Client: The target is an integrase SAM-like N-terminal domain-containing protein from Acidobacteriota, possibly one domain of a longer chain, and the binder is a 77-residue minibinder.
Target sequence: MRSLQAWVSRRVGGWSLVRARGTMVRYRYREDVLTWLTRHGVCPRPSTPPALAHEFVNDLYRYELRRLREQLVSGTIPRIGYADRVVALRRKYPLVSLRPSEWAEPVS
Starting binder sequence: SKKFLIRLLKKLKEFAESEELKKIVDEIIEILSKPEKIDKKVMEKKIEKFKKAASSDSSVAGAYEEFIADLEELVNQ

A model of the two together, with the target as the first chain:
Amino acid sequence: MRSLQAWVSRRVGGWSLVRARGTMVRYRYREDVLTWLTRHGVCPRPSTPPALAHEFVNDLYRYELRRLREQLVSGTIPRIGYADRVVALRRKYPLVSLRPSEWAEPVS
Amino acid sequence: SKKFLIRLLKKLKEFAESEELKKIVDEIIEILSKPEKIDKKVMEKKIEKFKKAASSDSSVAGAYEEFIADLEELVNQ
Repeated sequence: MRSLQAWVSRRVGGWSLVRARGTMVRYRYREDVLTWLTRHGVCPRPSTPPALAHEFVNDLYRYELRRLREQLVSGTIPRIGYADRVVALRRKYPLVSLRPSEWAEPVS
Repeated sequence: SKKFLIRLLKKLKEFAESEELKKIVDEIIEILSKPEKIDKKVMEKKIEKFKKAASSDSSVAGAYEEFIADLEELVNQ
């Protein structure tokens, strides 16, 4: 088996090339995107692909939404006002409305 | 549930800079992946190590608190 360094392309034939490109490629994130990421407690490195950061923020949103639903089912929060809480939660995550390509651009 | 928390922990590991943080995340995932009841004392020790390592890792320093709340909830079931 080739070494893991040669295996930089290891995520799949296509994914292997993308991984190698992602590793060598640096990104300039939009400043407004970085501001929101900081509010979520996420600080991407210049080598962090925007697709990876996008997946993480989406997973955080889905996690919070699941927690909110569980609180409703358990009776921890009342049914009245639940829809407003869902709307408020969605507004904490404007980044999920953007495509990953809109978060950052590759730089040379 | 355990499965979603494991998914989030794997993502956090991909963001982490610290090898110490990556190691403790793997240990927590291993515990969560087993079907047995979680040993409260063991997991509480892992949570404390996770807090320290995550608070020092600049890539994830603010995200870890949601994981802590869920881990503590699982331990207390």
What does the site on the target look like?

Consultant: It combines helical residues, from Arg39 to His40 and from Leu52 to Arg67, with loop residues including Gly41 to Arg45, Thr48 and Tyr93. Hydrophobic side chains such as Val42, Leu52, Phe56 and Leu60 lie among acidic ones (Glu55, Asp59, Glu64) and basic ones (Arg62, Arg66, Arg67). Every structure, contact and ranking discussed here is a model's prediction; none has been measured in an experiment. The starting binder has no confidently modelled pose, so its contacts can't be described.

Client: Take a first variant with three mutations in the binder: alanine in place of Ser1 in the opening loop, leucine in place of Phe15 near the end of helix 1, and aspartate in place of Ala16 just after it. How does it fare?

Consultant: It ranks worse than the starting binder, which remains the working design. Neither has a reliable pose, so no contact explains the result. Leucine keeps position 15 hydrophobic but gives up the aromatic ring, while Asp16 adds a negative charge. The three effects can't be separated.

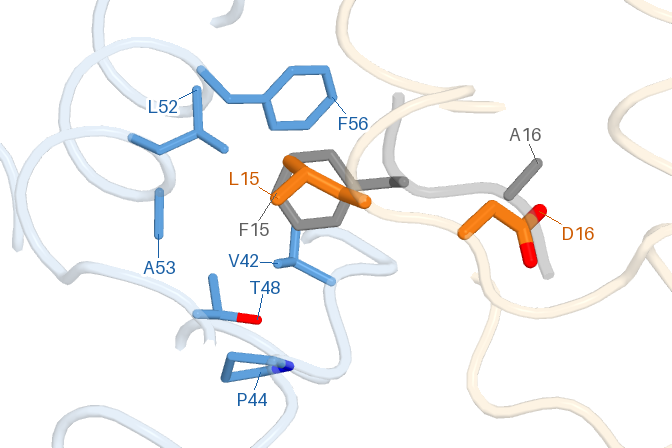
Leucine in place of Phe15 and aspartate in place of Ala16, with the old side chains gray, the new ones orange and target residues, including Val42, Pro44 and Phe56, blue. Throughout, dashed lines are the polar contacts of just the one model drawn; the text counts only contacts that most of the models share.

Client: What about histidine in place of Phe15, together with arginine in place of Ser59 in the loop before helix 4?

Consultant: This pair is predicted to be damaging, and the working design is unchanged. Histidine is still aromatic but more polar than phenylalanine, and Arg59 brings positive charge and length. Without a dependable pose on either side, the contacts can't say which mutation matters.

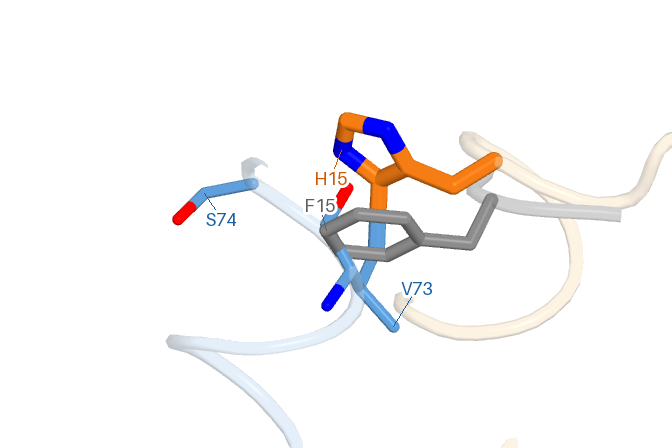
Histidine in place of Phe15, with the old binder laid onto the new pose and target residues Val73 and Ser74 drawn.

Client: Now lysine in place of Leu8, in the middle of helix 1, and glutamine in place of Asp70, in helix 4?

Consultant: The variant ranks worse, so neither mutation is kept. One swaps a hydrophobic side chain for a charged one; the other removes a negative charge. Either could hurt, but the pose remains too uncertain to show what these residues touch.

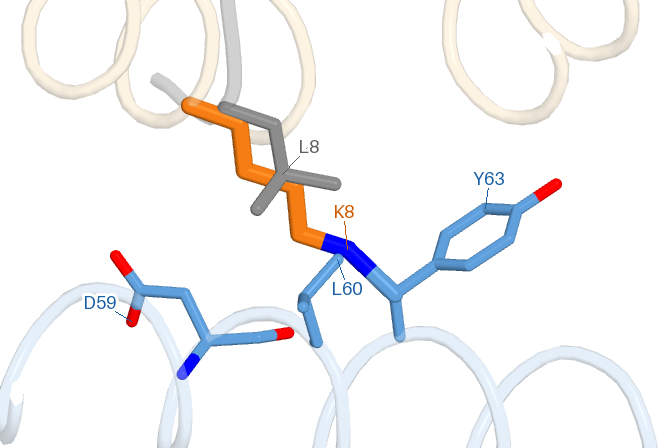
Lysine in place of Leu8, near target residues Asp59, Leu60 and Tyr63.

Client: Position 15 again, this time valine in place of Phe15, with aspartate in place of Ser1 and glutamine in place of Glu17 in the loop after helix 1?

Consultant: Worse again, and the working design stands. Valine is hydrophobic but much smaller than phenylalanine, which may count against it. Two other mutations came along, though, and there is still no trustworthy interface to check.

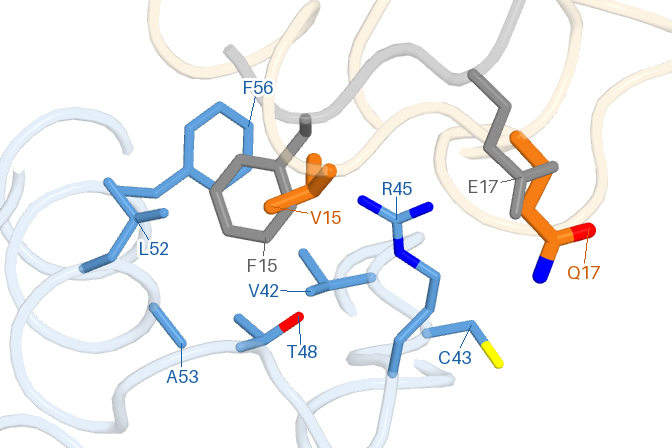
Valine in place of Phe15 and glutamine in place of Glu17, with target residues including Val42, Arg45, Leu52 and Phe56.

Client: And arginine in place of Phe15, tyrosine in place of Asp70, and glycine in place of Asn76 near the end of helix 4?

Consultant: That variant is also predicted to be damaging, and nothing carries forward. Arg15 replaces a hydrophobic ring with a positive charge, and Tyr70 replaces a negative charge with a ring. The model commits to no pose before or after, so the cause stays open.

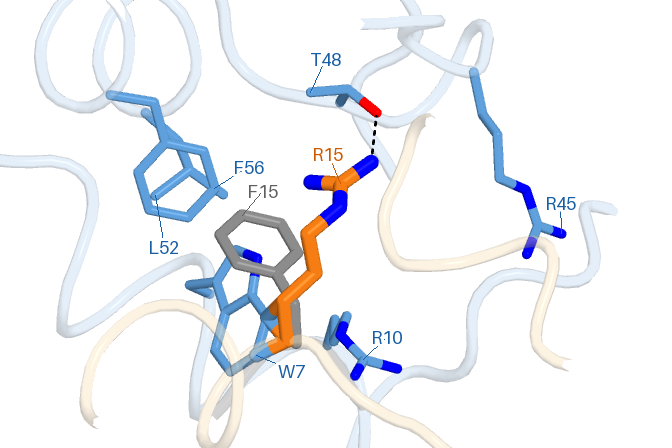
Arginine in place of Phe15, with the old binder laid onto the new pose and target residues including Arg10, Arg45, Leu52 and Phe56.

Client: Consider the loop before helix 4: methionine in place of Ala61 and serine in place of Gly62?

Consultant: The pair is predicted to be advantageous and becomes the working design. A confident pose now appears. Met61 packs against the target's Gly41 and shares a backbone-to-backbone hydrogen bond with it, and Ser62 makes another such bond to Gly41. Methionine's larger hydrophobic side chain may help, but the two mutations aren't tested apart.

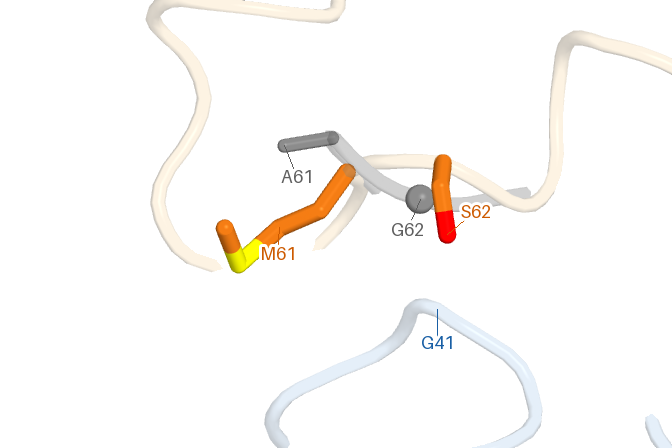
Methionine in place of Ala61 and serine in place of Gly62, beside the target's Gly41.

Client: With those two in place, what does tryptophan in place of Glu66, in helix 4, do?

Consultant: It ranks better, and Trp66 joins the working design. Glu66 forms a salt bridge with the target's Arg67 and a backbone hydrogen bond to Tyr63, but lies close to the like-charged Glu64. Trp66 instead packs on Leu60. Phe15 loses a backbone bond to Arg45. The likely gain is the large hydrophobic surface, at the price of a charge pair.

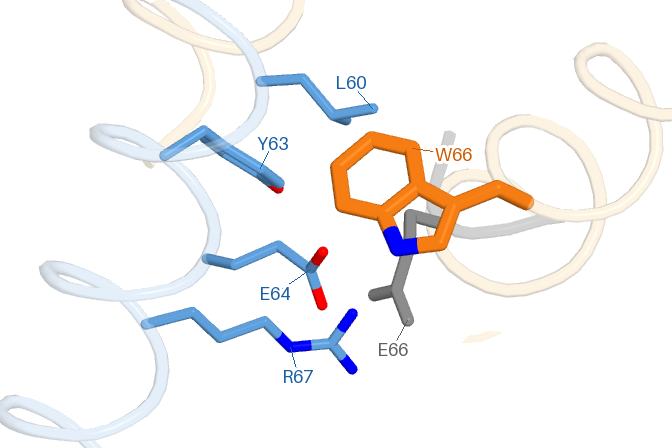
Tryptophan in place of Glu66, with target residues Leu60, Tyr63, Glu64 and Arg67.

Client: Back to the loop: proline in place of Met61, with leucine in place of Ala63?

Consultant: Much worse, so the working design keeps Met61 and Ala63. Both residues have backbone-to-backbone bonds with the target's Gly41; Met61 also packs on Cys43 and Ala63 on Gly41. In the variant the confident pose disappears. Losing those backbone bonds is a plausible cause, though the two mutations aren't separated here.

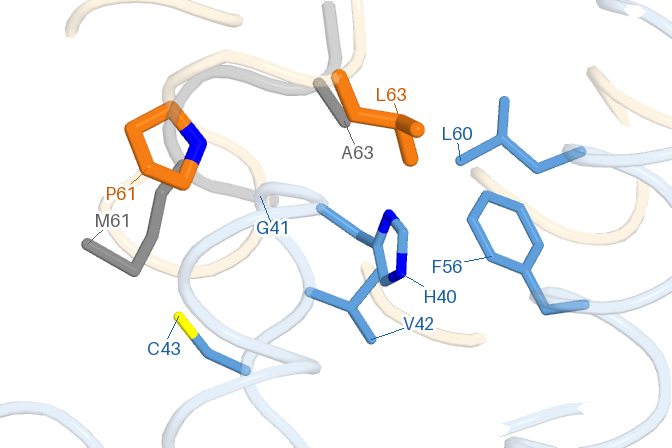
Proline in place of Met61 and leucine in place of Ala63, with target residues including His40, Gly41, Cys43 and Leu60.

Client: Then what does proline in place of Met61 do alone?

Consultant: It ranks worse on its own, and Met61 stays. Pro61 makes only slight contact with the target's Gly41, and Ser59 loses its hydrogen bonds with Cys43. Phe15 gains packing on Leu52, while Ala63 and Phe67 gain packing on Phe56. The lost hydrogen bonds probably outweigh this extra hydrophobic contact.

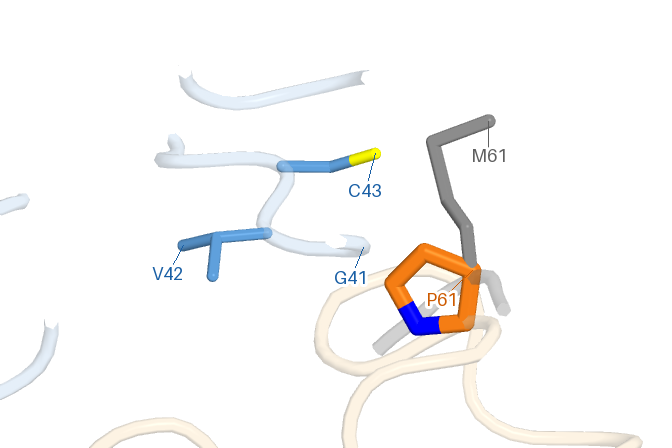
Proline in place of Met61, near target residues Gly41, Val42 and Cys43.

Client: Next, tyrosine in place of Lys11 and aspartate in place of Glu14, both in helix 1, plus serine in place of Asp70?

Consultant: This combination ranks worse, and all three original residues remain. Lys11 has salt bridges with the target's Glu55 and Asp59; Tyr11 replaces them with hydrogen bonds and packs more widely. Asp14 still packs on Leu52 and gains a backbone bond to Arg45. Ser70, however, loses Asp70's salt bridge with Arg67 and most of its contact with Tyr63. The missing charge pairs may explain the drop, without singling out one mutation.

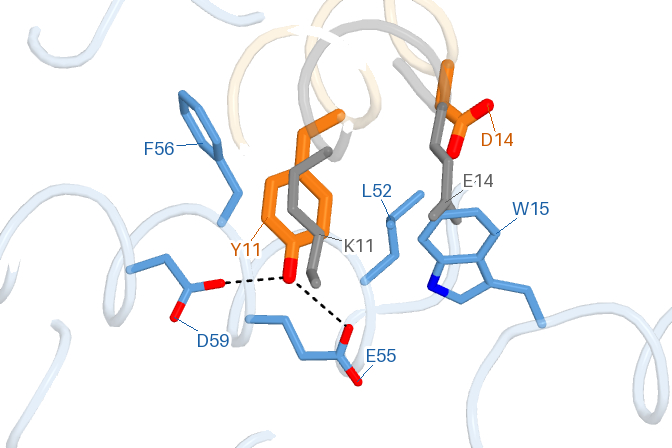
Tyrosine in place of Lys11 and aspartate in place of Glu14, with target residues including Leu52, Glu55, Phe56 and Asp59.

Client: How about gentler changes: asparagine in place of Ser1, lysine in place of Arg7 and isoleucine in place of Leu12?

Consultant: Even these are predicted to be damaging, and none is adopted. Lys7 keeps the salt bridge with the target's Asp59 and the proximity to like-charged Arg62, and Ile12 still packs on Phe56. Asn1 gains a hydrogen bond to Arg66, and Trp66 gains one to the backbone of His40. The listed contacts don't account for the lower rank.

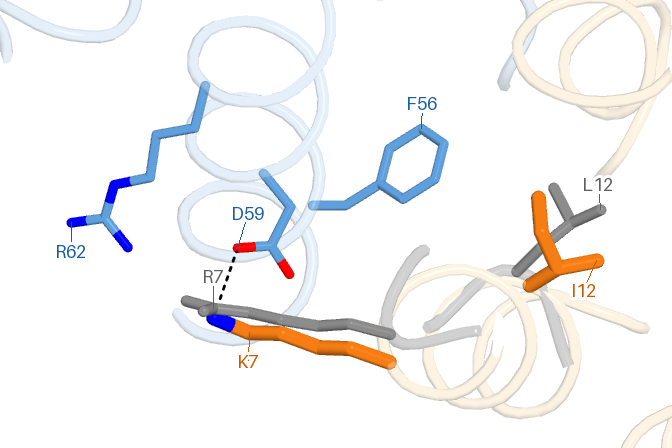
Lysine in place of Arg7 and isoleucine in place of Leu12, with target residues Phe56, Asp59 and Arg62.

Client: Now that there is a pose, what happens with valine in place of Phe15 and tyrosine in place of Ser59?

Consultant: It ranks far worse, and the working design keeps both residues. Phe15 sits against the target's Val42, Pro44, Thr48, Ala53 and Phe56, while Ser59 hydrogen-bonds with Cys43 through both backbone and side chain. The variant has no reliable pose. Valine may simply be too small to replace the phenylalanine, but Tyr59 could share the blame.

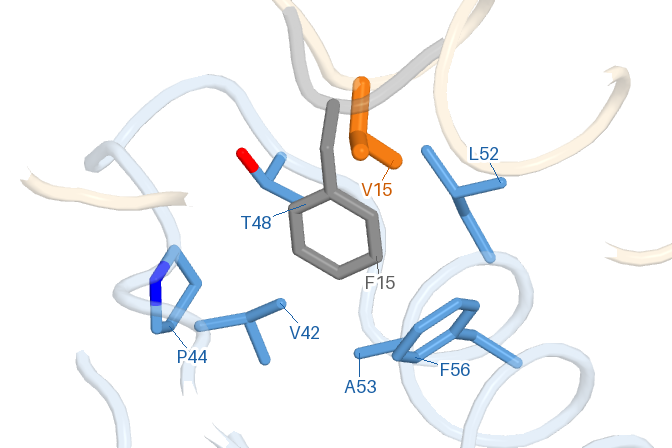
Valine in place of Phe15, laid onto the earlier design's pose, with target residues including Val42, Pro44, Leu52 and Phe56.

Client: And leucine in place of Ala63, without the proline?

Consultant: It ranks worse, so Ala63 stays. Leu63 reaches Phe56 and Leu60 as well as Gly41 on the target, but the backbone bond to Gly41 goes, and Leu12 loses its packing on Phe56. Added hydrophobic contact seems not to repay those losses in this setting.

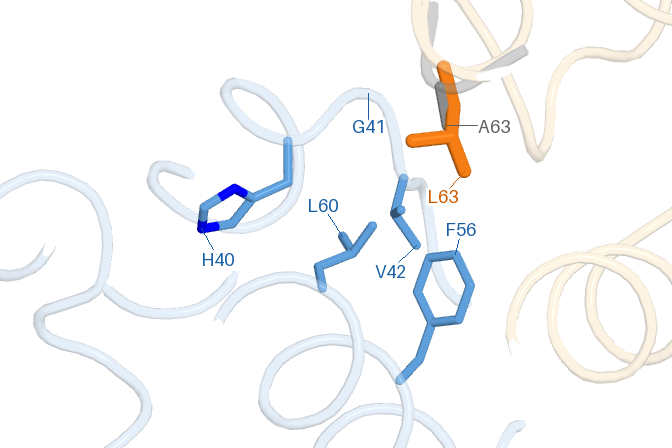
Leucine in place of Ala63, with target residues including Gly41, Phe56 and Leu60.

Client: What if proline in place of Met61 comes with phenylalanine in place of Ala63 and lysine in place of Glu17?

Consultant: Together they are predicted to be advantageous, and all three enter the working design. The binder shifts on the target. Pro61 packs on His40 and Phe63 on Leu60 and Glu64, though both positions lose their backbone bonds to Gly41. Lys17 gives up Glu17's salt bridge with Arg45 and packs on Cys43. Elsewhere, Phe15 gains a backbone bond with Cys43 and Ser62 a hydrogen bond to Glu64, while Arg7 loses its contacts with Asp59. The new hydrophobic packing may pay for the losses, but credit belongs to the set.

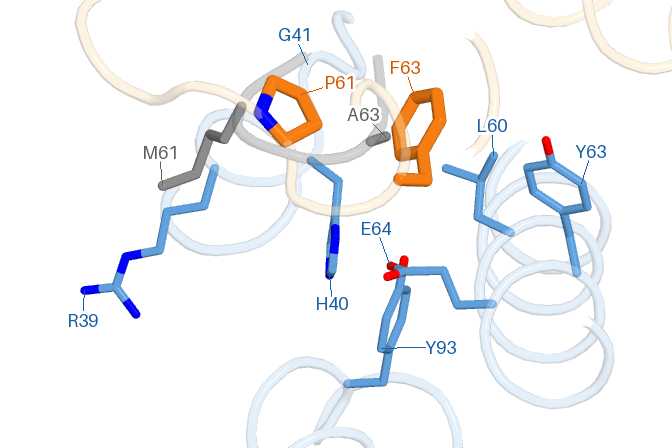
Phenylalanine in place of Ala63 and proline in place of Met61, with the old binder laid onto the new pose and target residues including His40, Gly41, Leu60 and Glu64.

Client: From there, leucine in place of Phe63 and glutamate in place of Trp66, which restores the original residue at 66?

Consultant: This ranks better again, and both mutations are carried forward. Leu63 still packs on the target's Leu60 and Glu64. Glu66 keeps the backbone bond to Tyr63 and packing on Tyr63 and Arg67, but loses the tryptophan's contacts with Glu64 and Gln71. The pose moves: Phe4 now packs on Asp59 and Arg62, and Arg7 on Asp59. Leu12, Phe15 and Lys17 each lose a contact. Less bulk may allow this new fit, but the two mutations can't be credited separately.

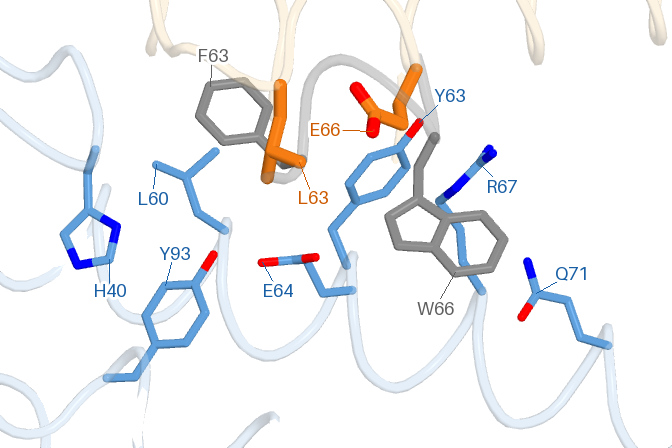
Glutamate in place of Trp66 and leucine in place of Phe63, with target residues including Leu60, Tyr63, Glu64 and Arg67.

Client: What does proline in place of Asp70 do by itself?

Consultant: It is predicted to be strongly damaging, and Asp70 stays. Asp70 hydrogen-bonds to and packs on the target's Tyr63 and forms a salt bridge with Arg67; Pro70 keeps only the packing. Pro61 and Ser62 also lose contacts, despite small gains at Lys11 and Ser59. Losing the negative charge opposite Arg67 is a likely reason, and proline is generally a poor fit within a helix.

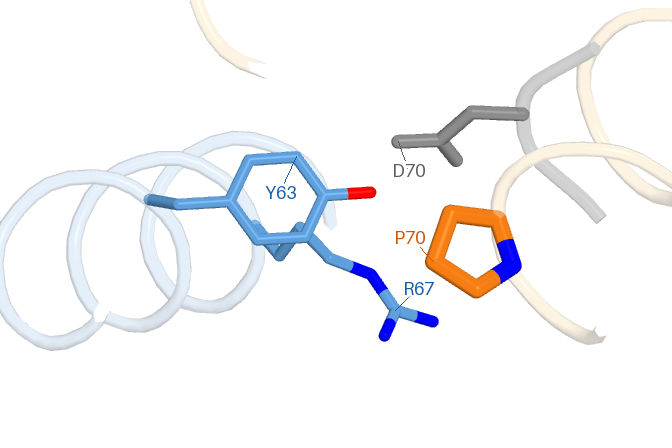
Proline in place of Asp70, with target residues Tyr63 and Arg67.

Client: And tyrosine in place of both Phe4, in helix 1, and Phe67, in helix 4?

Consultant: The double variant ranks far worse, leaving the working design unchanged. Phe4 packs on the target's Asp59, Arg62, Tyr63 and Arg66; Phe67 packs on Tyr63 and has a backbone bond to it. No confident pose survives the change. Tyrosine keeps the ring but adds a polar hydroxyl, which may be unwelcome at one or both positions.

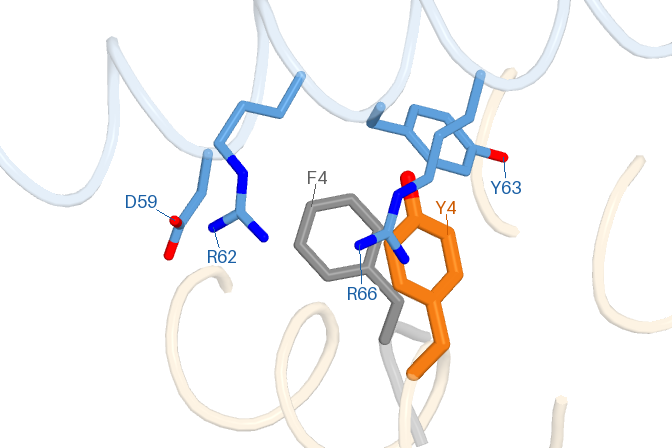
Tyrosine in place of Phe4, laid onto the earlier design's pose, with target residues Asp59, Arg62, Tyr63 and Arg66.

Client: Asparagine in place of Arg7, with asparagine in place of Val60 in the loop?

Consultant: Far worse, so Arg7 and Val60 remain. Asn7 loses the salt bridge with the target's Asp59 and hardly reaches it, whereas Asn60 gains packing on His40. Leu5, Leu8 and Leu12 pick up contacts, but Phe4, Lys11 and Pro61 each lose one. The missing positive charge at position 7 probably contributes, though the pair isn't separated.

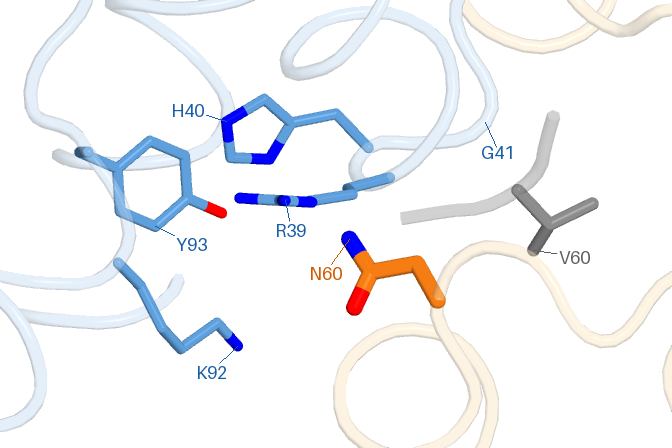
Asparagine in place of Val60, with the old binder laid onto the new pose and target residues including His40, Gly41 and Tyr93.

Client: Finally for helices 1 and 4, alanine in place of Phe4, arginine in place of Leu8 and proline in place of Glu66?

Consultant: The variant is predicted to be severely damaging, and none of it is retained. Ala4 has no lasting contact with the target. Arg8 trades packing on Asp59 and Tyr63 for a salt bridge with Asp59, while Arg7 loses its own. Pro66 packs on Leu60 and Tyr63 but loses the backbone bond to Tyr63. The pose shifts as well. Lost aromatic packing at position 4 is one plausible cause among three.

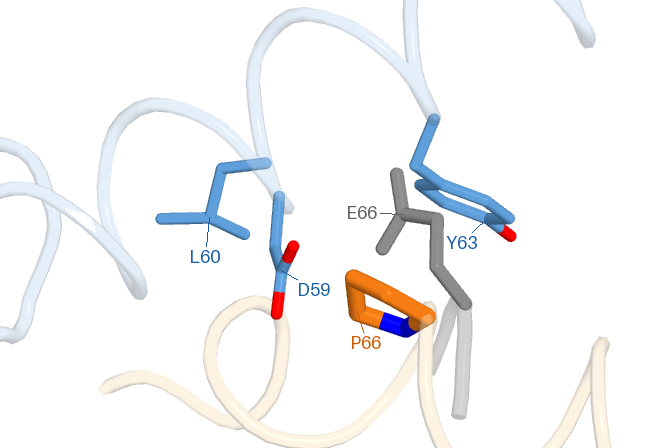
Proline in place of Glu66, with the old binder laid onto the new pose and target residues Asp59, Leu60 and Tyr63.

Client: So which design ends up best overall?

Consultant: The one with Leu63 and Glu66 restored. It ranks far better than the starting binder and has a confident predicted interface. Its net changes are lysine at 17, proline at 61, serine at 62 and leucine at 63.
Best design sequence: SKKFLIRLLKKLKEFAKSEELKKIVDEIIEILSKPEKIDKKVMEKKIEKFKKAASSDSSVPSLYEEFIADLEELVNQ

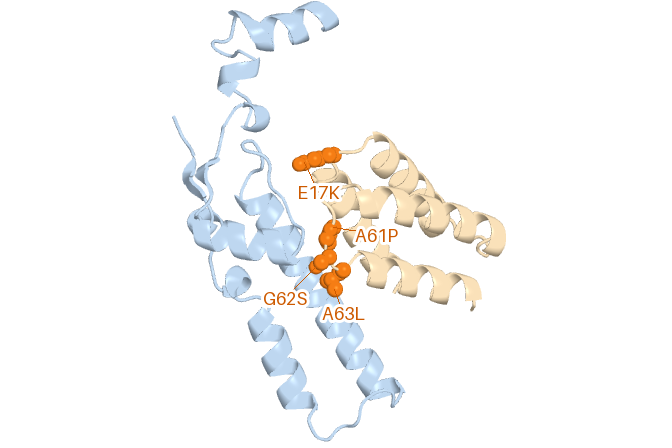
The whole complex, with the target pale blue, the binder pale orange and side chains that differ from the starting binder as orange spheres.

Client: What does this target seem to want from a binder?

Consultant: The predictions favor a large aromatic residue at position 15, set among the target's Val42, Cys43, Pro44, Thr48, Leu52, Ala53 and Phe56. Leucine, valine, histidine and arginine all rank worse there, though always alongside other mutations. Phenylalanine is also favored at 4 and 67, around Tyr63, and a hydrophobic residue at 8; the evidence again comes from combinations.

Charge should complement the target. Arg7 and Lys11 face acidic Asp59, with Lys11 also pairing with Glu55, and Asp70 faces basic Arg67. Asp70 has the firmest support, because proline there is damaging on its own and three other replacements fare worse in combinations.

The loop from 59 to 63 depends on context. It should lie close to His40, Gly41, Cys43 and Leu60, with hydrophobic side chains at 61 and 63. Proline at 61 and leucine at 63 each rank worse alone, and worse still together in the earlier setting, yet both belong to the best design. Position 66 is similar: tryptophan helps in one setting, while glutamate returns in a better-ranked pair.

What to avoid, on these predictions, is shrinking or charging position 15, removing the charges at 7 or 70, and placing proline in helix 4. Loop mutations are best judged together, since a gain in one setting may not carry over to another.